# A minibinder against a cysteine hydrolase family protein

A histidine on a surface loop sits in the middle of this site, with a hydrophobic patch to one side and a charged, polar stretch to the other. The target is a cysteine hydrolase family protein from Rosenbergiella epipactidis, and the binder has 65 residues. Every structure and every verdict on binding here comes from computation, not experiment.

Target sequence: MFLLPEDTQVIFCDMHQPLINQSVTMSPSALAINNTVLAELCAHFHLTTSFLTVPVSEEPAGVIDSLKFLQTSINTFHRFDANPFEDTSFVDQLNRQPEKTIVISGFSTEIGVMFTALGALRRGYRVIIAIDAVGSRSTRTENAVINTLTSVGVQILPLATIAVSLESDFSTPIGKKVLSCIGRIKQ

Starting binder: MSDEELERYFLEQLEYLLRRIKRRLEFYRSNPDITAQDRAYFLKQLEEFAEALKAFVKFEEELQR

That histidine is target H46. The binder's helix 1 runs from target P173 and I174, past F45 and H46, to E6, D7 and P98. Its helix 2 lies against target I74, Q93 and R96. Edit positions always refer to the binder, and each mutant is made from the best design so far.

## Helix 1 and the edges of the site

The first mutant has E to Q at position 5 and F to H at position 27. Binder E5 forms a salt bridge with target K176, and binder F27 rests against target R96 and P98. In terms of predicted binding, the pair leaves the binder inferior to the starting design. Binder Q5 only grazes target P173 and K176. Binder H27 keeps the old contacts and adds a hydrogen bond to the backbone of target R96, which binder T35 now also touches. The lost salt bridge or the more polar ring could be responsible.

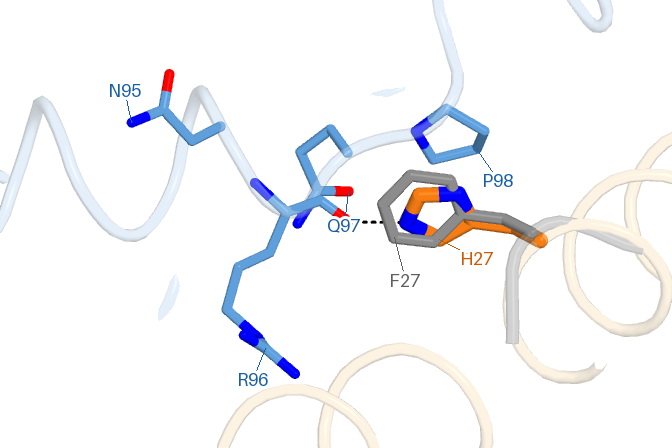
F to H at position 27 beside target R96 and P98, with the old side chain in gray, the new one in orange and target residues in blue. Only one of the repeated predictions is pictured each time, with dashes for its possible hydrogen bonds; the text goes by what most predictions agree on, which may be fewer bonds.

Next is Y to H at position 16, where the tyrosine covers target P5, F45 and I174. Against the best design so far, the computed outcome is negative for binding. Histidine makes only glancing contact with those residues and target H46. A smaller, more polar ring probably suits this hydrophobic patch less well.

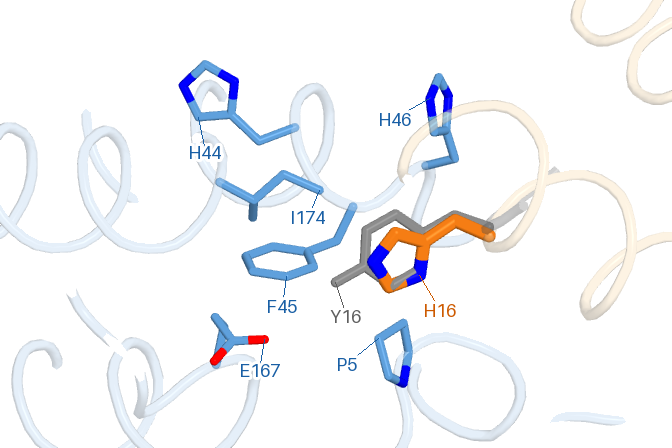
Y to H at position 16, with target P5, F45 and I174.

Y to E at position 16 comes with Y to H at position 41. Binder Y16 covers the same patch, while Y41 lies against target I74, Q93 and Q97 and hydrogen-bonds to the I74 backbone. After these edits, the binder is predicted to bind far more loosely. The model cannot place it reliably. A carboxylate on a hydrophobic surface is a plausible cost, but so is the shorter reach at 41.

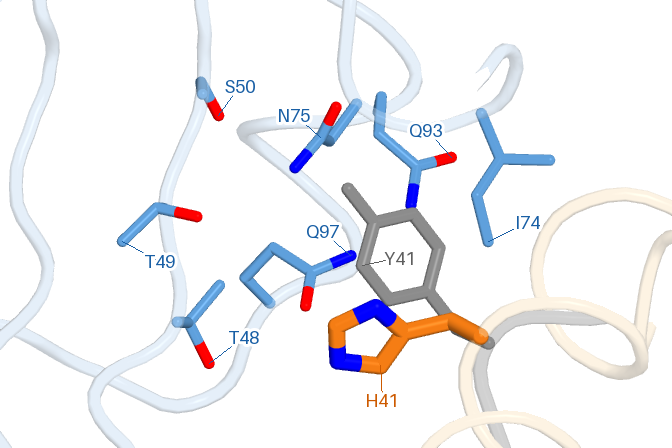
Y to H at position 41, with target I74, Q93 and Q97.

Another mutant combines E to R at position 12 with D to E at position 38. Binder E12 touches target P173 and I174 and hydrogen-bonds to the I174 backbone, and binder D38 forms a salt bridge with target R96. The binder bearing these edits underperforms the best design so far by a large predicted margin. No trustworthy pose emerges. Arginine may be too bulky for its spot, or the longer acid may misalign the salt bridge.

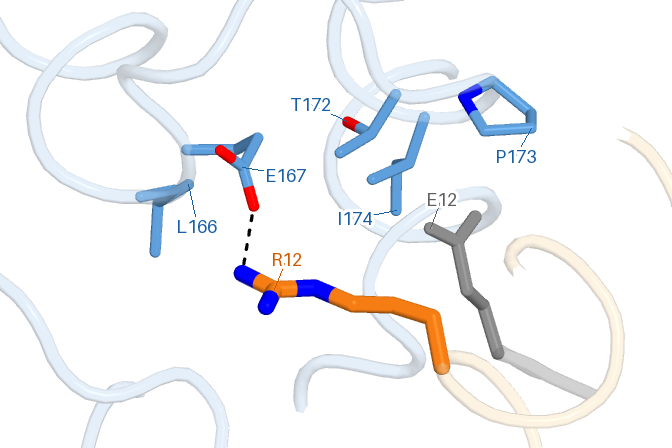
E to R at position 12, with target E167, P173 and I174.

## Charged side chains along helix 1

R to E at position 20 replaces an arginine that leans on target H46 and hydrogen-bonds to its backbone. This variant is predicted to be a far worse binder than the best design so far. Its placement is uncertain, so the reason rests on chemistry. Glutamate cannot donate a hydrogen bond to a backbone carbonyl, and it brings negative charge near target E6, D7 and E99.

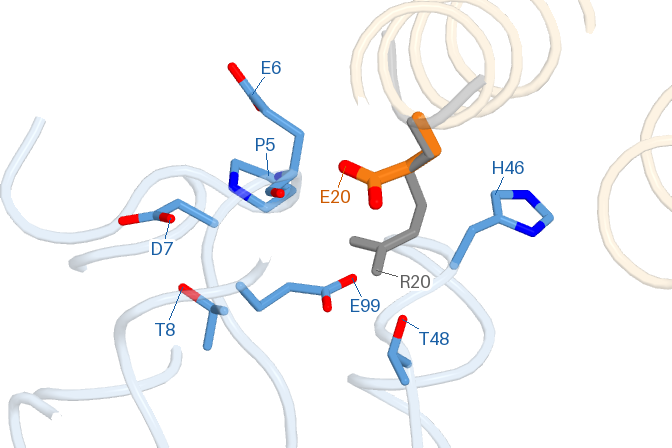
R to E at position 20, overlaid on the earlier design's pose, with target E6, D7, H46 and E99.

R to L at position 23 changes a residue that forms a salt bridge with target D7, touches P98 and hydrogen-bonds to its backbone, and sits near the like charge of target K100. In predicted standing, the mutant falls below the best design so far. It has no dependable pose. Leucine can make neither polar interaction, which probably outweighs any relief from repulsion.

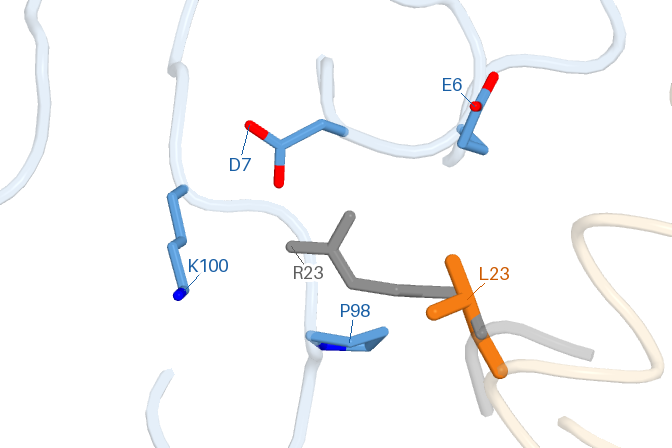
R to L at position 23, with target D7, P98 and K100.

R to K at position 8 is paired with Y to F at position 9. Both original residues touch target P173, and binder Y9 also meets target K177. For binding the target, these edits are expected to make the binder far inferior to the best design so far. The model finds no convincing arrangement. Both edits are conservative, and the earlier contacts do not explain so large a drop.

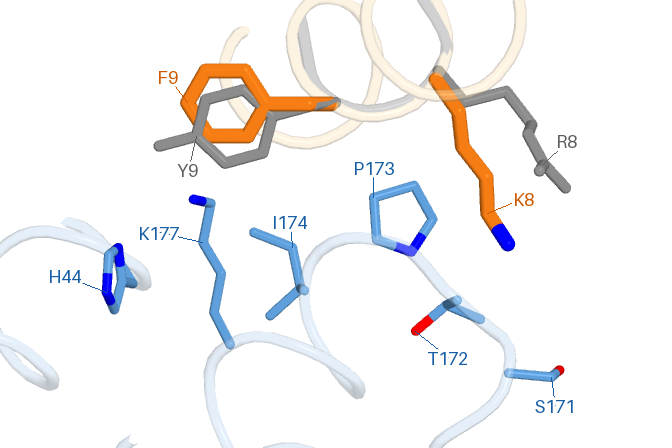
R to K at position 8 and Y to F at position 9, overlaid on the earlier design's pose, with target P173 and K177.

## The H46 loop and its flanks

R to H at position 20 revisits the arginine that touches target H46 and its backbone. The computed outcome is positive for binding, and this mutant becomes the best design so far. Binder H20 nestles against target P5, E6 and H46 and hydrogen-bonds to the backbones of F45 and H46. A compact ring seems to fit this recess better than a long, flexible chain, while retaining the ability to donate hydrogen bonds that glutamate lacks.

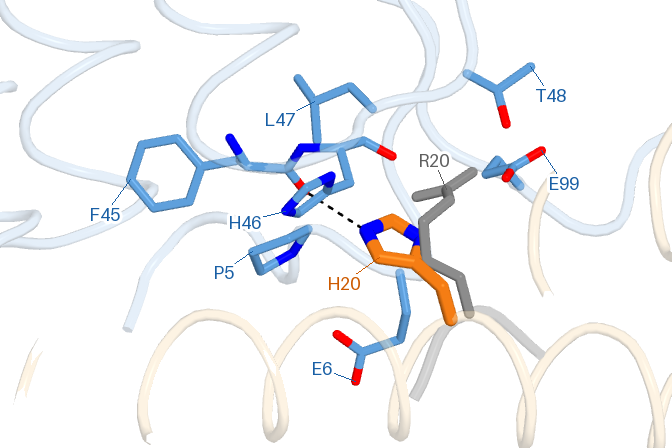
R to H at position 20, with target P5, E6, F45 and H46.

With binder H20 in place, the next mutant has E to M at position 12 and A to F at position 40. Binder E12 still touches target P173 and I174 and bonds to the I174 backbone, while binder A40 just brushes target I74. After these edits, the binder is predicted to bind about as before, and neither is kept. Binder M12 lies against target T172 and I174 without the hydrogen bond, and binder F40 settles on target I74. Added hydrophobic contact may offset the lost bond, or both edits may matter little.

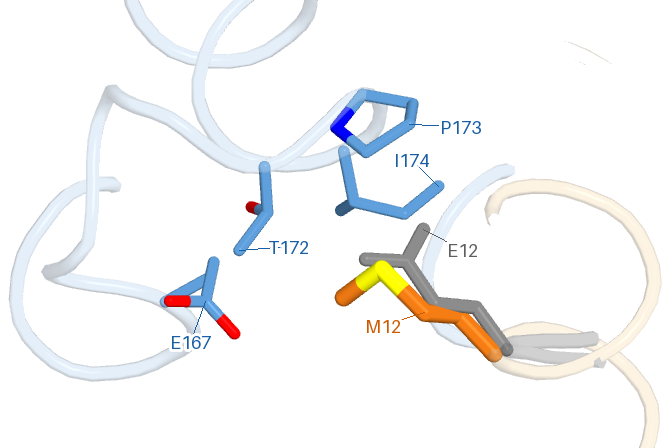
E to M at position 12, with target T172, P173 and I174.

Y to H at position 16 returns, now with Y to D at position 41. Binder Y16 covers target P5, F45 and I174, and binder Y41 covers target I74, Q93 and Q97. The binder bearing this pair is modelled to underperform the best design so far. Binder H16 retains only target F45. Binder D41 trades the ring's contacts for a salt bridge with target R96, which now touches binder Q37 in place of D38. Histidine at 16 also loses on its own, so the effect of D41 is unclear.

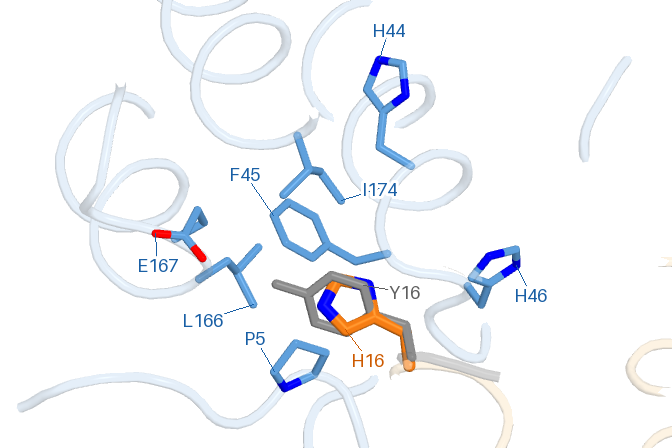
Y to H at position 16, with target P5, F45, E167 and I174.

F to I at position 27 replaces a ring that now spans target R96, Q97 and P98. The variant is predicted to be a worse binder than the best design so far. Isoleucine reaches only target P98, although binder R24 gains a hydrogen bond to target T48. A broad, nonpolar ring seems to cover this stretch better than a branched chain.

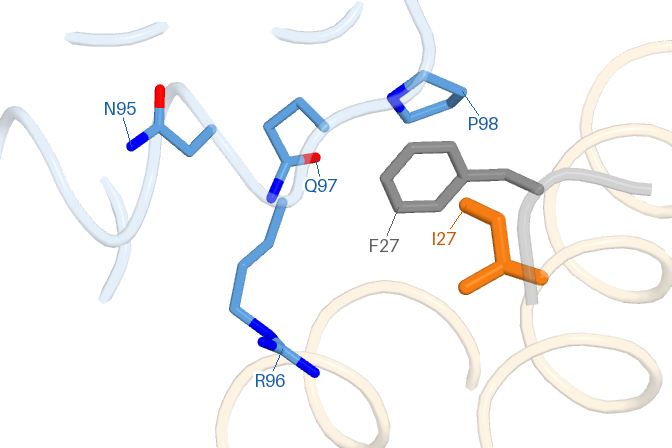
F to I at position 27, with target R96, Q97 and P98.

## Helix 1 from target I174 to target E6

E to Q at position 12 changes the glutamate that touches target P173 and I174 and bonds to the I174 backbone. In predicted standing, the mutant outperforms the best design so far and takes its place. Binder Q12 keeps its hold on target I174 and adds hydrogen bonds to target E167 and T172. Elsewhere, binder R8 bonds to the target S171 backbone and the backbone of binder N31 to target R96, while binder R23 exchanges its bond to target P98 for closer contact with D7. The amide probably helps because it can both donate and accept hydrogen bonds, with no negative charge beside target E167. Methionine lacks those bonding groups, and arginine is much larger.

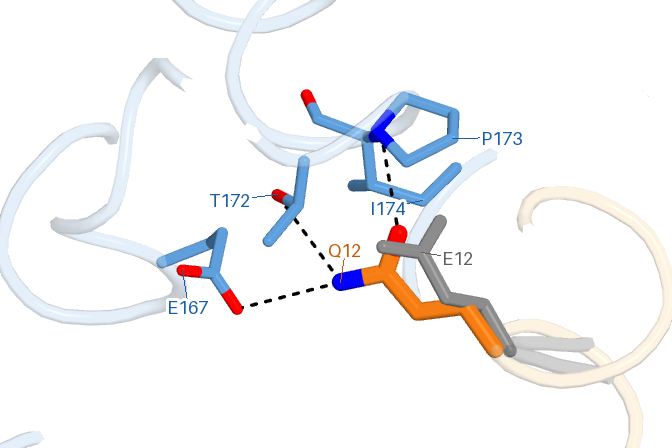
E to Q at position 12, with target E167, T172 and I174.

On the design carrying Q12 and H20, H to K at position 20 comes with Y to F at position 41. Binder H20 fills the recess at target P5, E6, F45 and H46. Binder Y41 touches target I74, Q93 and Q97, with hydrogen bonds to Q93 and the I74 backbone. In terms of predicted binding, the pair makes the binder far inferior to the best design so far. Binder K20 holds only target H46, and binder F41 keeps its packing but loses the hydrogen bonds. Binder R8 also loses target S171, and binder R24 loses target P98 and E99. Either edit could contribute.

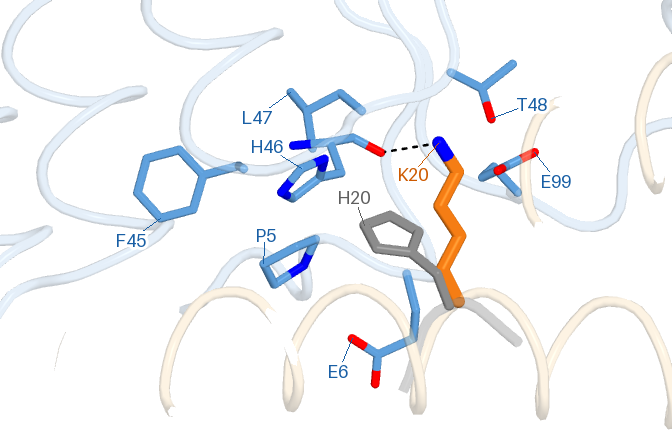
H to K at position 20, with target P5, E6, F45 and H46.

R to W at position 19 replaces an arginine that lies along target E6 and forms a salt bridge with it. Against the best design so far, the computed outcome is strongly negative for binding. The mutant cannot be placed with confidence. A bulky, neutral ring is probably a poor partner for an exposed acid.

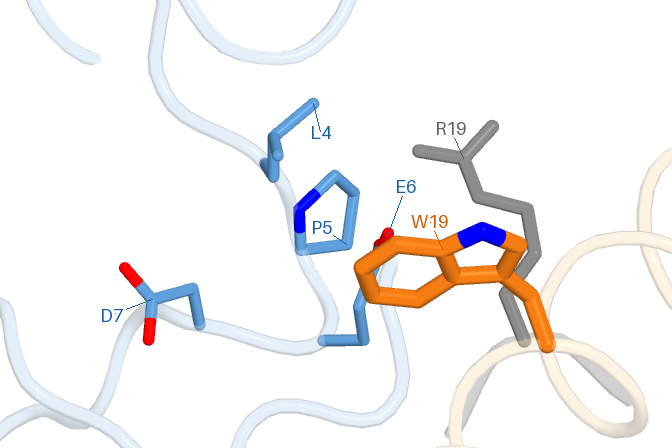
R to W at position 19, overlaid on the earlier design's pose, with target P5, E6 and D7.

L to M at position 17 is combined with H to R at position 20. Binder L17 touches target H46, and binder H20 engages target P5, E6, F45 and H46. After these edits, the binder is expected to bind far more loosely. Binder M17 keeps its contact, while binder R20 reaches only target H46. Binder R23 and R24 gain bonds to the target backbone, but R24 loses its salt bridge with target E99 and binder N31 its bond to target R96. The earlier direct comparison of arginine and histidine points to position 20, though methionine may share the cost.

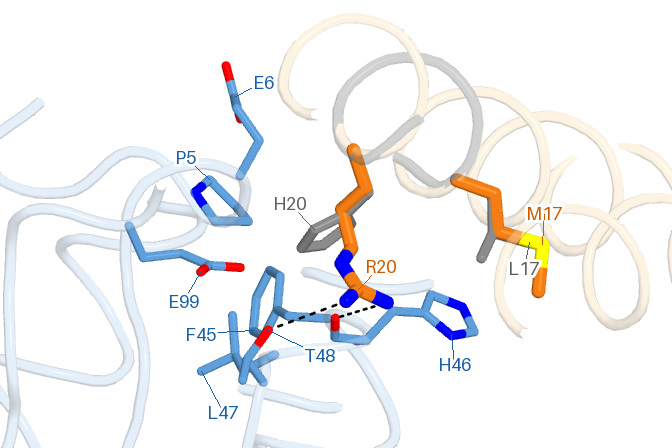
L to M at position 17 and H to R at position 20, with target P5, E6, F45 and H46.

Y to I at position 16 comes with I to F at position 34. Binder Y16 covers target P5, F45 and I174 and now hydrogen-bonds to E167, while binder I34, in the loop, grazes target R96. The binder bearing these edits is predicted to outperform the best design so far, and both are kept. Binder I16 touches only target F45, and binder F34 still just grazes target R96. Binder R24 gains a hydrogen bond to target T48, and binder E48 gains one to target H46. Binder Q13 loses its packing on target H46, and binder D33 its backbone bond to target R96. The edited residues' contacts do not explain the gain. Isoleucine may suit the patch better than histidine or glutamate because it is nonpolar, but neither edit can be credited alone.

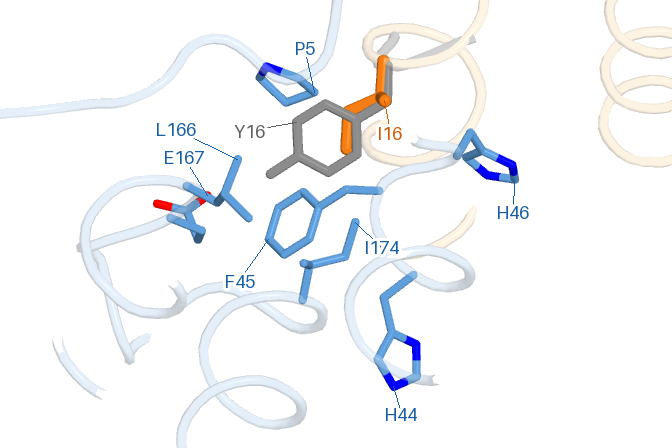
Y to I at position 16, with target P5, F45, E167 and I174.

## What this target wants

The best design overall carries Q12, I16, H20 and F34. It is predicted to bind far better than the start, with a confidently modelled interface.

Final binder: MSDEELERYFLQQLEILLRHIKRRLEFYRSNPDFTAQDRAYFLKQLEEFAEALKAFVKFEEELQR

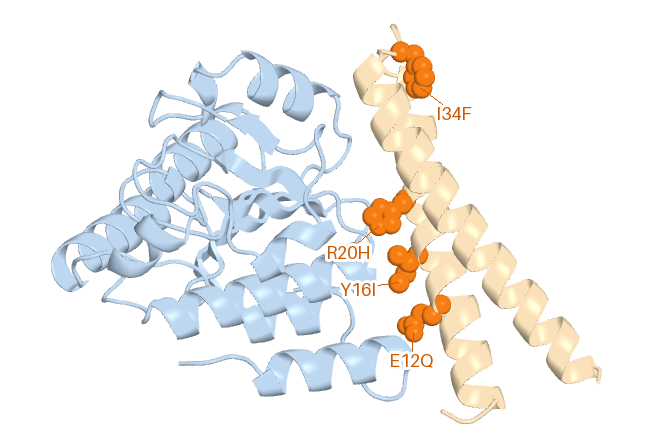
The final complex, with the target in pale blue, the binder in pale orange and the side chains that differ from the start as orange spheres.

The predictions most clearly favor histidine at binder position 20, against the backbone of target F45 and H46, and a neutral amide at 12, among target E167, T172 and I174. They favor arginines at 19 and 23 facing target E6 and D7, and phenylalanine at 27 across target R96 to P98. Position 16 appears to need a largely hydrophobic side chain on target F45, with isoleucine supported only alongside F34.

Evidence from paired edits also favors keeping binder E5, R8, Y9, D38 and Y41, though their separate contributions are unresolved. The predictions argue against acidic or long basic side chains at 20, histidine at 16, isoleucine at 27, and hydrophobic replacements for the arginines that meet the target's acids.